Mutating a minibinder against an Actinomadura YCII-related protein

Target, a YCII-related domain-containing protein from Actinomadura: MLHLLRMEYTRTEQEATPHIPEHIEFLKRHHAAGTFLVSGQTVPSTAGGLIIAAGVDRAGIERVLVEDPFVRAGVGRYTITTVAPRRVHPDIAALLDREGAPPATS

Starting minibinder, 65 residues: MSLEEKIKKAIELAEKYPDSNGKYAKYFKSFYKAASSISKYDEEYLEESFERLLNEFLEEIKKNQ

Computed backbone of the complex, before any changes:
Amino acid sequence: MLHLLRMEYTRTEQEATPHIPEHIEFLKRHHAAGTFLVSGQTVPSTAGGLIIAAGVDRAGIERVLVEDPFVRAGVGRYTITTVAPRRVHPDIAALLDREGAPPATS
Amino acid sequence: MSLEEKIKKAIELAEKYPDSNGKYAKYFKSFYKAASSISKYDEEYLEESFERLLNEFLEEIKKNQ
Repeated sequence: MLHLLRMEYTRTEQEATPHIPEHIEFLKRHHAAGTFLVSGQTVPSTAGGLIIAAGVDRAGIERVLVEDPFVRAGVGRYTITTVAPRRVHPDIAALLDREGAPPATS
Repeated sequence: MSLEEKIKKAIELAEKYPDSNGKYAKYFKSFYKAASSISKYDEEYLEESFERLLNEFLEEIKKNQ
């Protein structure tokens, strides 16, 4: 299962700014664990961010997202879309089969 | 000036110009901790965010003078 985790600011991007150091650490932990495969800001960044996650069920990813300092501070909110992948590029398939294989990029 | 040096100066300034509960000093210290272990991929994000917060703080102390 892949989870698309769409983060939107509930207030402003500026109001989230003080929490960015802890948000980066949250992202680093779950990238290092292999649960987060990709994370980044939208373009433009004011629309929020997106995380692509795998290796946990829906309940598991919901528990992970409660840890996000943006959620805890009330400056961000997630919409979760869970998909069962039907077609995957071969290089991506190898990555998904290794669960936790990509190192933290940060 | 390095990002760490910029943040350290911001901490000193925030401690000199108090705000309620030391909000900006606490925020800048959090940025300083992050800067010491930041990867190149996140450094730009952290620096841009720090500059936004610094500008907010500078505007606040200017308004109070």

The site is mostly helical. It runs from the target's polar Glu13, Gln14 and Thr17, across the nonpolar Pro18, Ile20, Pro21 and Ile24, to Lys28, with Gln41 contributed by a strand. The binder meets it with its second and third helices and the loop between them.

All structures and outcomes here are computed, with each effect judged by comparing predicted interfaces rather than by measurement. Each round makes one mutation in the current lead, the best design so far.

Round 1. Binder tyrosine 45 to phenylalanine. Tyr45, in the third helix, rests against the target's Ile20, Ile24 and Gln41. With phenylalanine in place, predicted binding is far weaker than for the starting design, which remains the lead. The ring keeps the same partners, although binder Ile38 loses touch with target Ile24. The missing hydroxyl may matter near polar Gln41, but no hydrogen bond is seen there, so the size of the loss is unexplained.

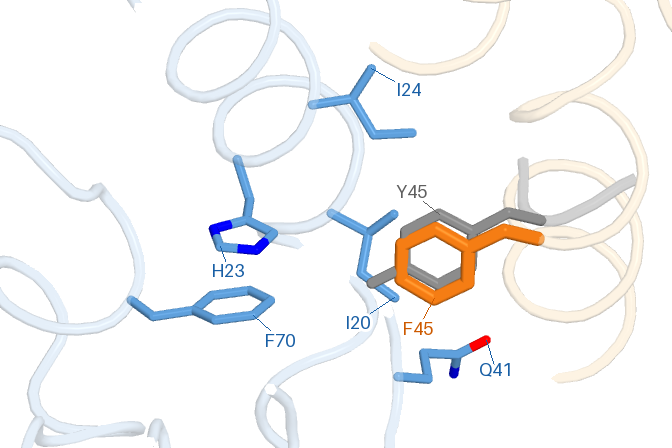
Tyrosine 45 to phenylalanine near target Ile20, Ile24 and Gln41, with the old side chain gray, the new one orange and target residues blue. Each close-up shows one of several predicted models, with close polar atoms joined by dashes; the text follows the consensus of the predictions, so the two can differ.

Round 2. Binder phenylalanine 31 to glutamate. Phe31, in the second helix, lies against the target's Pro21. The prediction flags a large possible affinity loss, and the mutation is dropped. The variant cannot be placed reliably on the target. Aromatic rings pair well with proline, whereas a carboxylate probably pays to shed its water and gains little from that nonpolar surface.

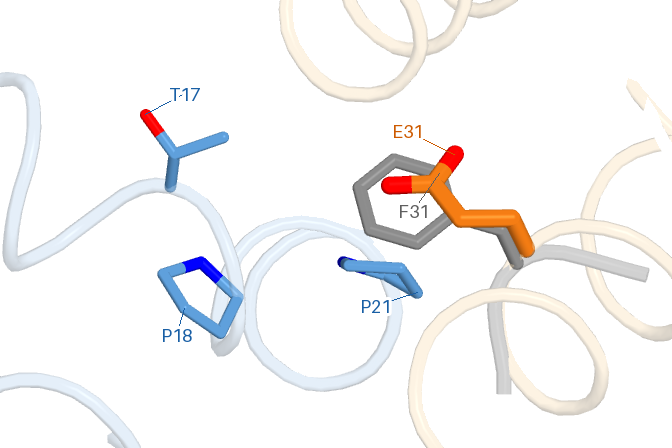
Phenylalanine 31 to glutamate, with target Thr17, Pro18 and Pro21.

Round 3. Binder phenylalanine 31 to tyrosine. This adds a hydroxyl to the same ring over target Pro21. The modelled complex seems more tightly bound, and the variant becomes the current lead. Tyr31 keeps the proline contact and forms a hydrogen bond to the backbone of target Thr17. Binder Arg52 also trades its hydrogen bond to Thr17 for a salt bridge with target Glu13. The gain plausibly comes from adding a polar anchor without sacrificing packing, perhaps helped by the new charge pair.

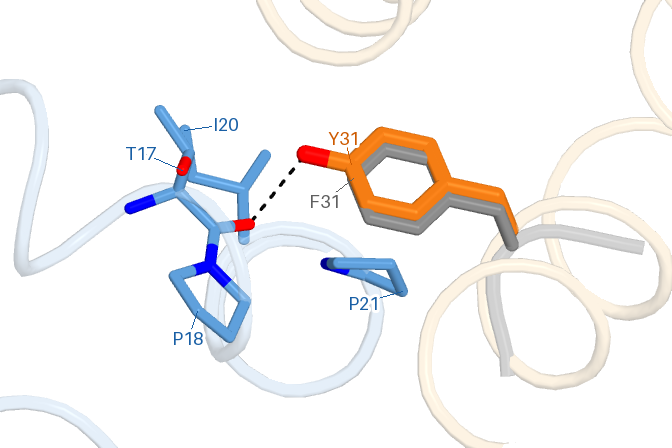
Phenylalanine 31 to tyrosine, with target Thr17, Pro18, Ile20 and Pro21.

Round 4. Binder isoleucine 38 to methionine. Ile38 sits in the connecting loop and contacts the target's Ile24. Taken on its own, this mutation is predicted to disfavor binding strongly, so Ile38 stays. Methionine leaves Ile24 and only grazes target Lys28. Both side chains are hydrophobic, but the compact, branched one appears to hold a contact that the longer, flexible one lets go.

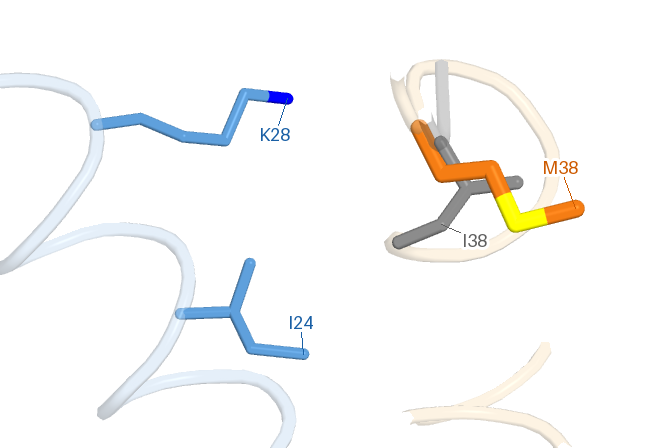
Isoleucine 38 to methionine, with target Ile24 and Lys28.

Round 5. Binder tyrosine 31 to isoleucine. Tyr31 covers the target's Pro21 and bonds to its Thr17 backbone. Relative to the current lead, the variant sharply reduces predicted binding and is discarded. No dependable bound arrangement emerges. Isoleucine has neither a flat ring nor a hydroxyl, which suggests that hydrophobicity alone is not enough here.

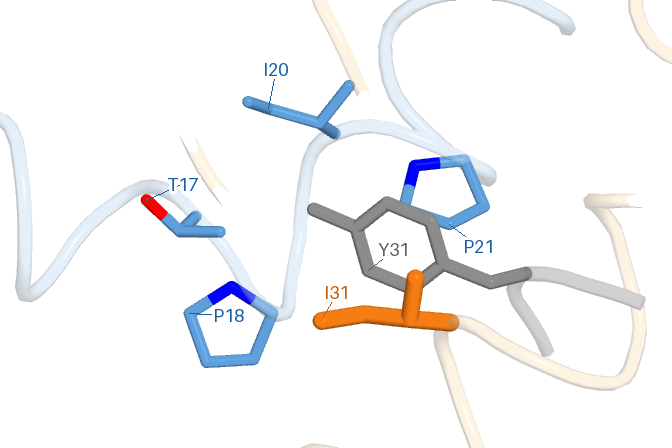
Tyrosine 31 to isoleucine, with target Thr17, Pro18, Ile20 and Pro21.

Round 6. Binder leucine 46 to methionine. Leu46, in the third helix, spans the target's Pro21 and Ile24. With methionine in place, binding is expected to be much weaker than for the current lead, which is kept. Met46 still reaches Ile24 but no longer Pro21. Leucine's forked end probably touches both in a way that an unbranched chain of similar size does not.

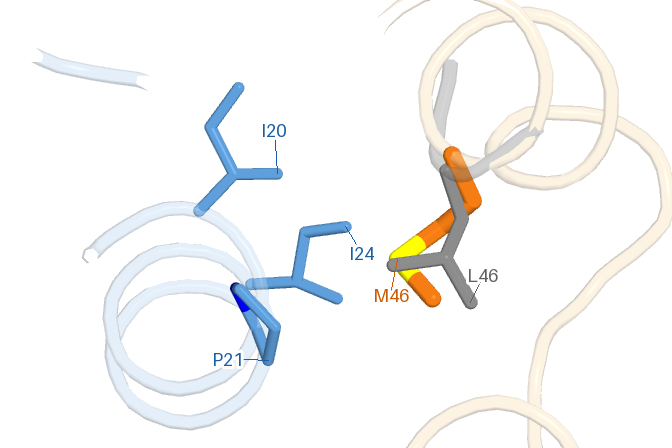
Leucine 46 to methionine, with target Ile20, Pro21 and Ile24.

Round 7. Binder alanine 34 to valine. Ala34, in the second helix, sets its methyl group against the target's Pro21. The calculation flags a possible affinity loss, plain though not large, and alanine is retained. Valine keeps Pro21 and also meets target Glu25. That extra contact puts a nonpolar group beside a charged residue, and the added bulk may crowd a close approach. Beta-branched valine is also less suited to a helix than alanine.

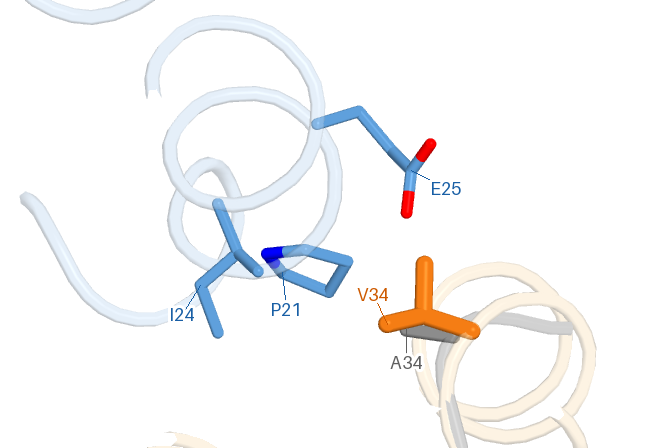
Alanine 34 to valine, with target Pro21, Ile24 and Glu25.

Round 8. Binder tyrosine 31 to tryptophan. The residue replaced is again the one contacting target Pro21 and the Thr17 backbone. The predicted complex seems far more loosely bound, and Tyr31 stays. The model does not settle on a trustworthy placement. Tryptophan is aromatic, but its double ring is probably too wide for a space that accepts phenylalanine and tyrosine.

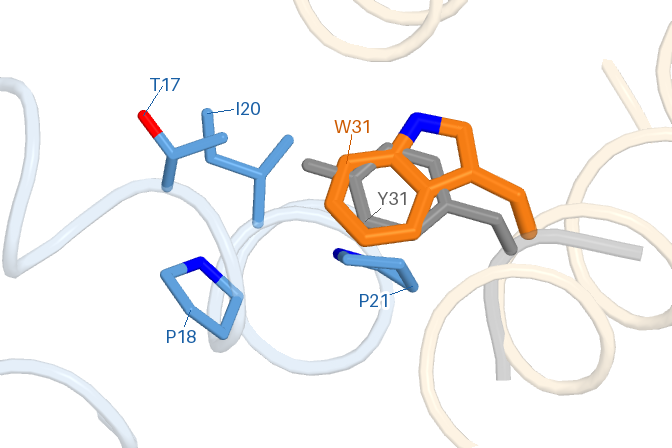
Tyrosine 31 to tryptophan, with target Thr17, Pro18, Ile20 and Pro21.

Round 9. Binder tyrosine 27 to tryptophan. Tyr27, a helical turn before position 31, leans on the target's Pro18. Taken on its own, the mutation appears to favor binding in the model, and Trp27 joins Tyr31 in the current lead. Pro18 remains the only partner, so no new contact explains the gain. The broader ring may simply cover the proline better, with more room available at this end of the interface.

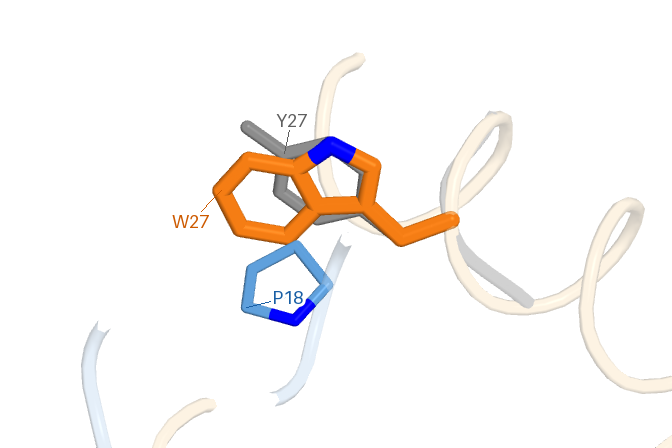
Tyrosine 27 to tryptophan, with target Pro18.

Round 10. Binder leucine 46 to tryptophan. Leu46 still bridges target Pro21 and Ile24. The variant greatly reduces computed binding relative to the current lead and is set aside. Its position on the target is uncertain. A bulky, rigid ring probably cannot fit where leucine does. Since methionine also fares poorly, shape seems to matter as well as size.

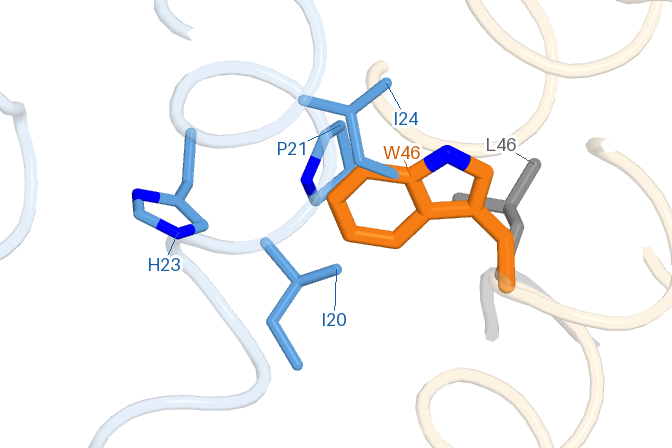
Leucine 46 to tryptophan, laid onto the earlier design's pose, with target Ile20, Pro21, His23 and Ile24.

Round 11. Binder tyrosine 45 to proline. In the current lead, Tyr45 contacts the target's His23 as well as Ile20, Ile24 and Gln41. With proline in place, predicted binding is far weaker, and the lead is unchanged. No credible docking is found. Proline removes the broad ring and lacks the backbone NH used in helical hydrogen bonding, so it may disturb both the contact surface and the third helix.

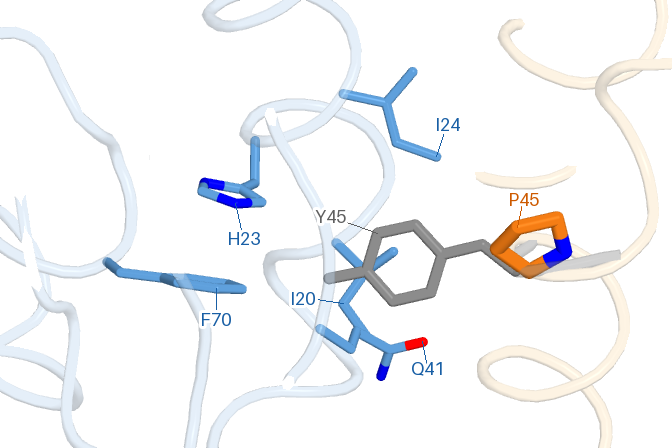
Tyrosine 45 to proline, laid onto the earlier design's pose, with target Ile20, His23, Ile24 and Gln41.

Round 12. Binder alanine 34 to tryptophan. Ala34 makes its small contact with target Pro21. The model flags a large possible affinity loss, and the mutation is not kept. The binder has no well-defined position in this prediction. Valine is already unfavorable and tryptophan more so, a trend that suggests little spare room between the second helix and the target.

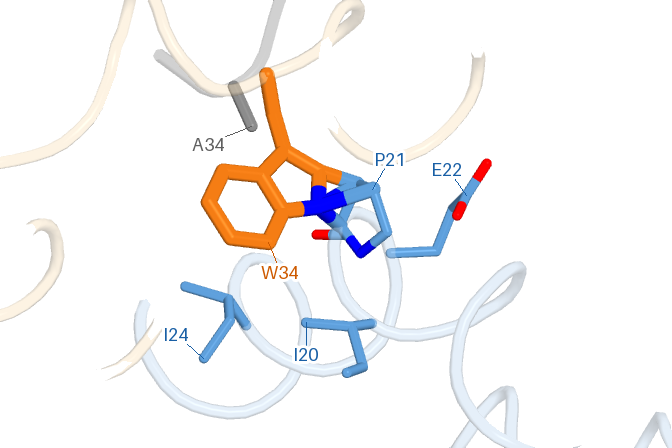
Alanine 34 to tryptophan, with target Ile20, Pro21, Glu22 and Ile24.

Round 13. Binder aspartate 42 to phenylalanine. Asp42, early in the third helix, touches the target's Ile24. The computed complex seems much more loosely bound, so aspartate stays. Phe42 contacts target Ile24, Leu27 and Lys28, but other pairings disappear: binder Ser30 with Pro21, Tyr31's packing against Thr17, and Ile38 with Ile24. The ring probably wins its local contacts by shifting the binder out of its fit elsewhere.

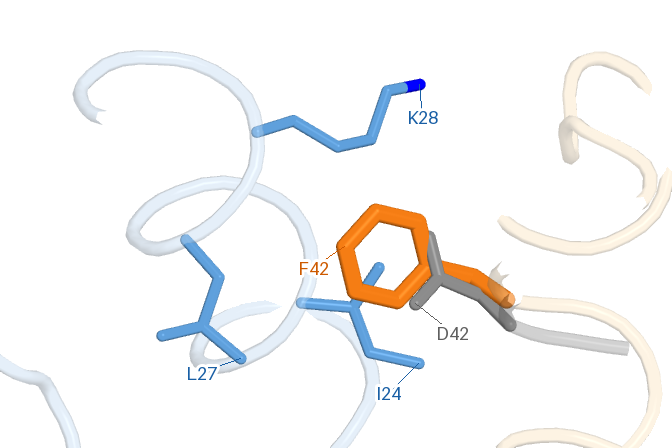
Aspartate 42 to phenylalanine, with target Ile24, Leu27 and Lys28.

Round 14. Binder serine 49 to glycine. Ser49, in the third helix, sits against the target's Ile20. Taken on its own, this mutation is predicted to favor binding, and Gly49 is carried forward with Trp27 and Tyr31. Glycine only brushes target Thr17 and Ile20, so its contacts do not account for the result. Removing a polar hydroxyl beside Ile20 may let the surfaces settle together, outweighing glycine's usual cost in a helix.

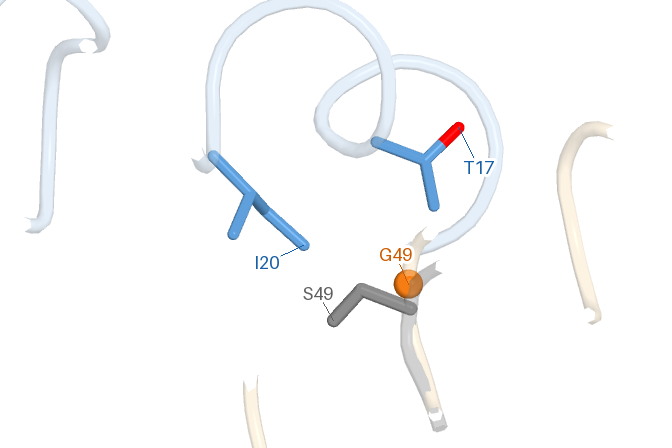
Serine 49 to glycine, with target Thr17 and Ile20.

Round 15. Binder aspartate 42 to glutamine. Asp42 still lies against target Ile24. Relative to the current lead, the variant cuts predicted binding substantially and is dropped. Gln42 makes only glancing contact with target Ile24 and Lys28, while binder Ser37 regains a backbone hydrogen bond with Lys28 that the starting design has. Both replacements tried here are larger and uncharged. Aspartate's shortness or its negative charge near Lys28 may therefore matter, although no salt bridge is seen.

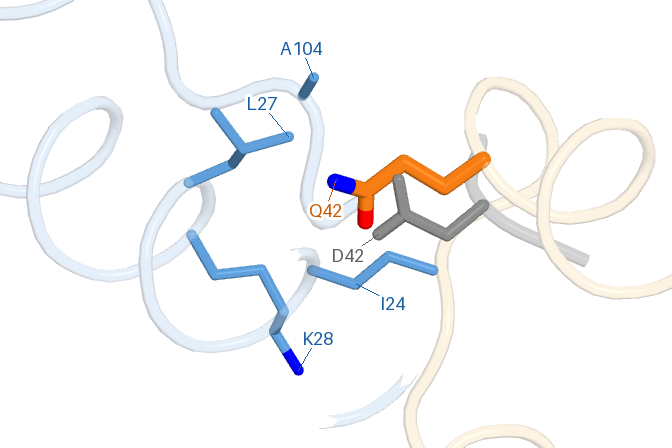
Aspartate 42 to glutamine, with target Ile24, Leu27 and Lys28.

Round 16. Binder leucine 46 to tyrosine. Leu46 contacts target Pro21 and Ile24, as before. With tyrosine in place, modelled binding is far weaker than for the current lead, and leucine is retained. Tyr46 keeps Ile24 but misses Pro21, and binder Ala34 loses that proline too. Binder Leu53 now meets target Pro18, and Ser37 makes a backbone hydrogen bond with Lys28. These gains apparently cannot offset the poorer fit around Pro21.

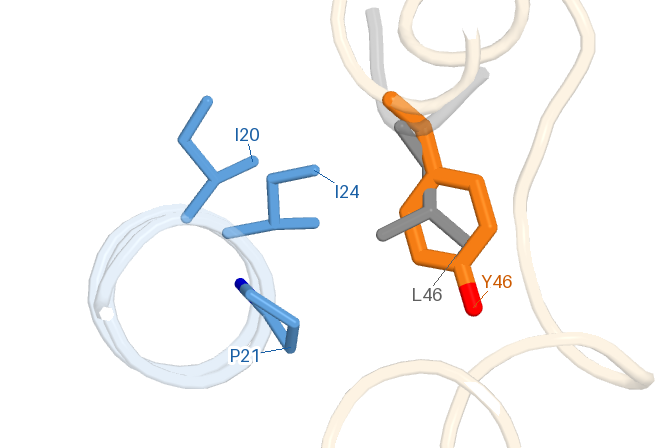
Leucine 46 to tyrosine, with target Ile20, Pro21 and Ile24.

The best design overall is the round 14 lead, which carries Trp27, Tyr31 and Gly49. It has a confidently modelled interface and is predicted to bind far better than the starting design.

Final sequence: MSLEEKIKKAIELAEKYPDSNGKYAKWFKSYYKAASSISKYDEEYLEEGFERLLNEFLEEIKKNQ

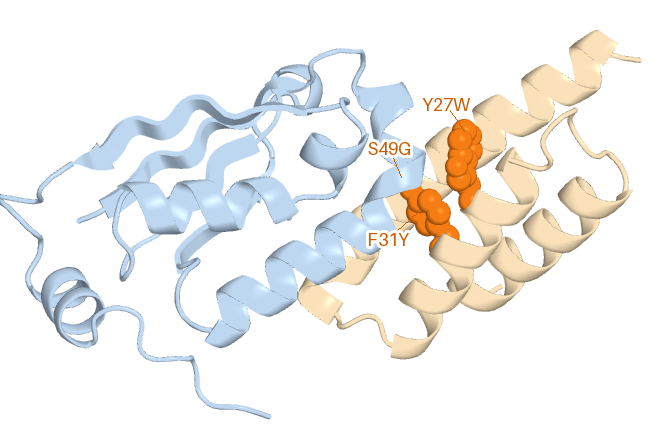
The whole final complex, with the target pale blue, the binder pale orange and the side chains that differ from the start as orange spheres.

For this target, the predictions favor a close fit over its helical strip of prolines and isoleucines. Target Pro18 is best served, among the residues tried, by tryptophan at binder position 27. Pro21 suits a tyrosine at 31, which also bonds to the Thr17 backbone, together with a small alanine at 34. Branched Leu46 bridges Pro21 and Ile24, while Ile38 and the short Asp42 also meet Ile24. Tyr45, hydroxyl included, is preferred against Ile20, His23, Ile24 and Gln41, and glycine does better than serine at 49. At the polar end, binder Arg52 pairs with target Glu13, and both Arg52 and Glu56 form hydrogen bonds with Gln14, though neither is tested by mutation.

The predictions argue against extra bulk at binder positions 34, 42 and 46, methionine in place of the branched residues, and phenylalanine or proline at 45. At 31 they disfavor glutamate, isoleucine and tryptophan. Above all, they disfavor new contacts that come at the expense of the packing on target Pro21 and Ile24.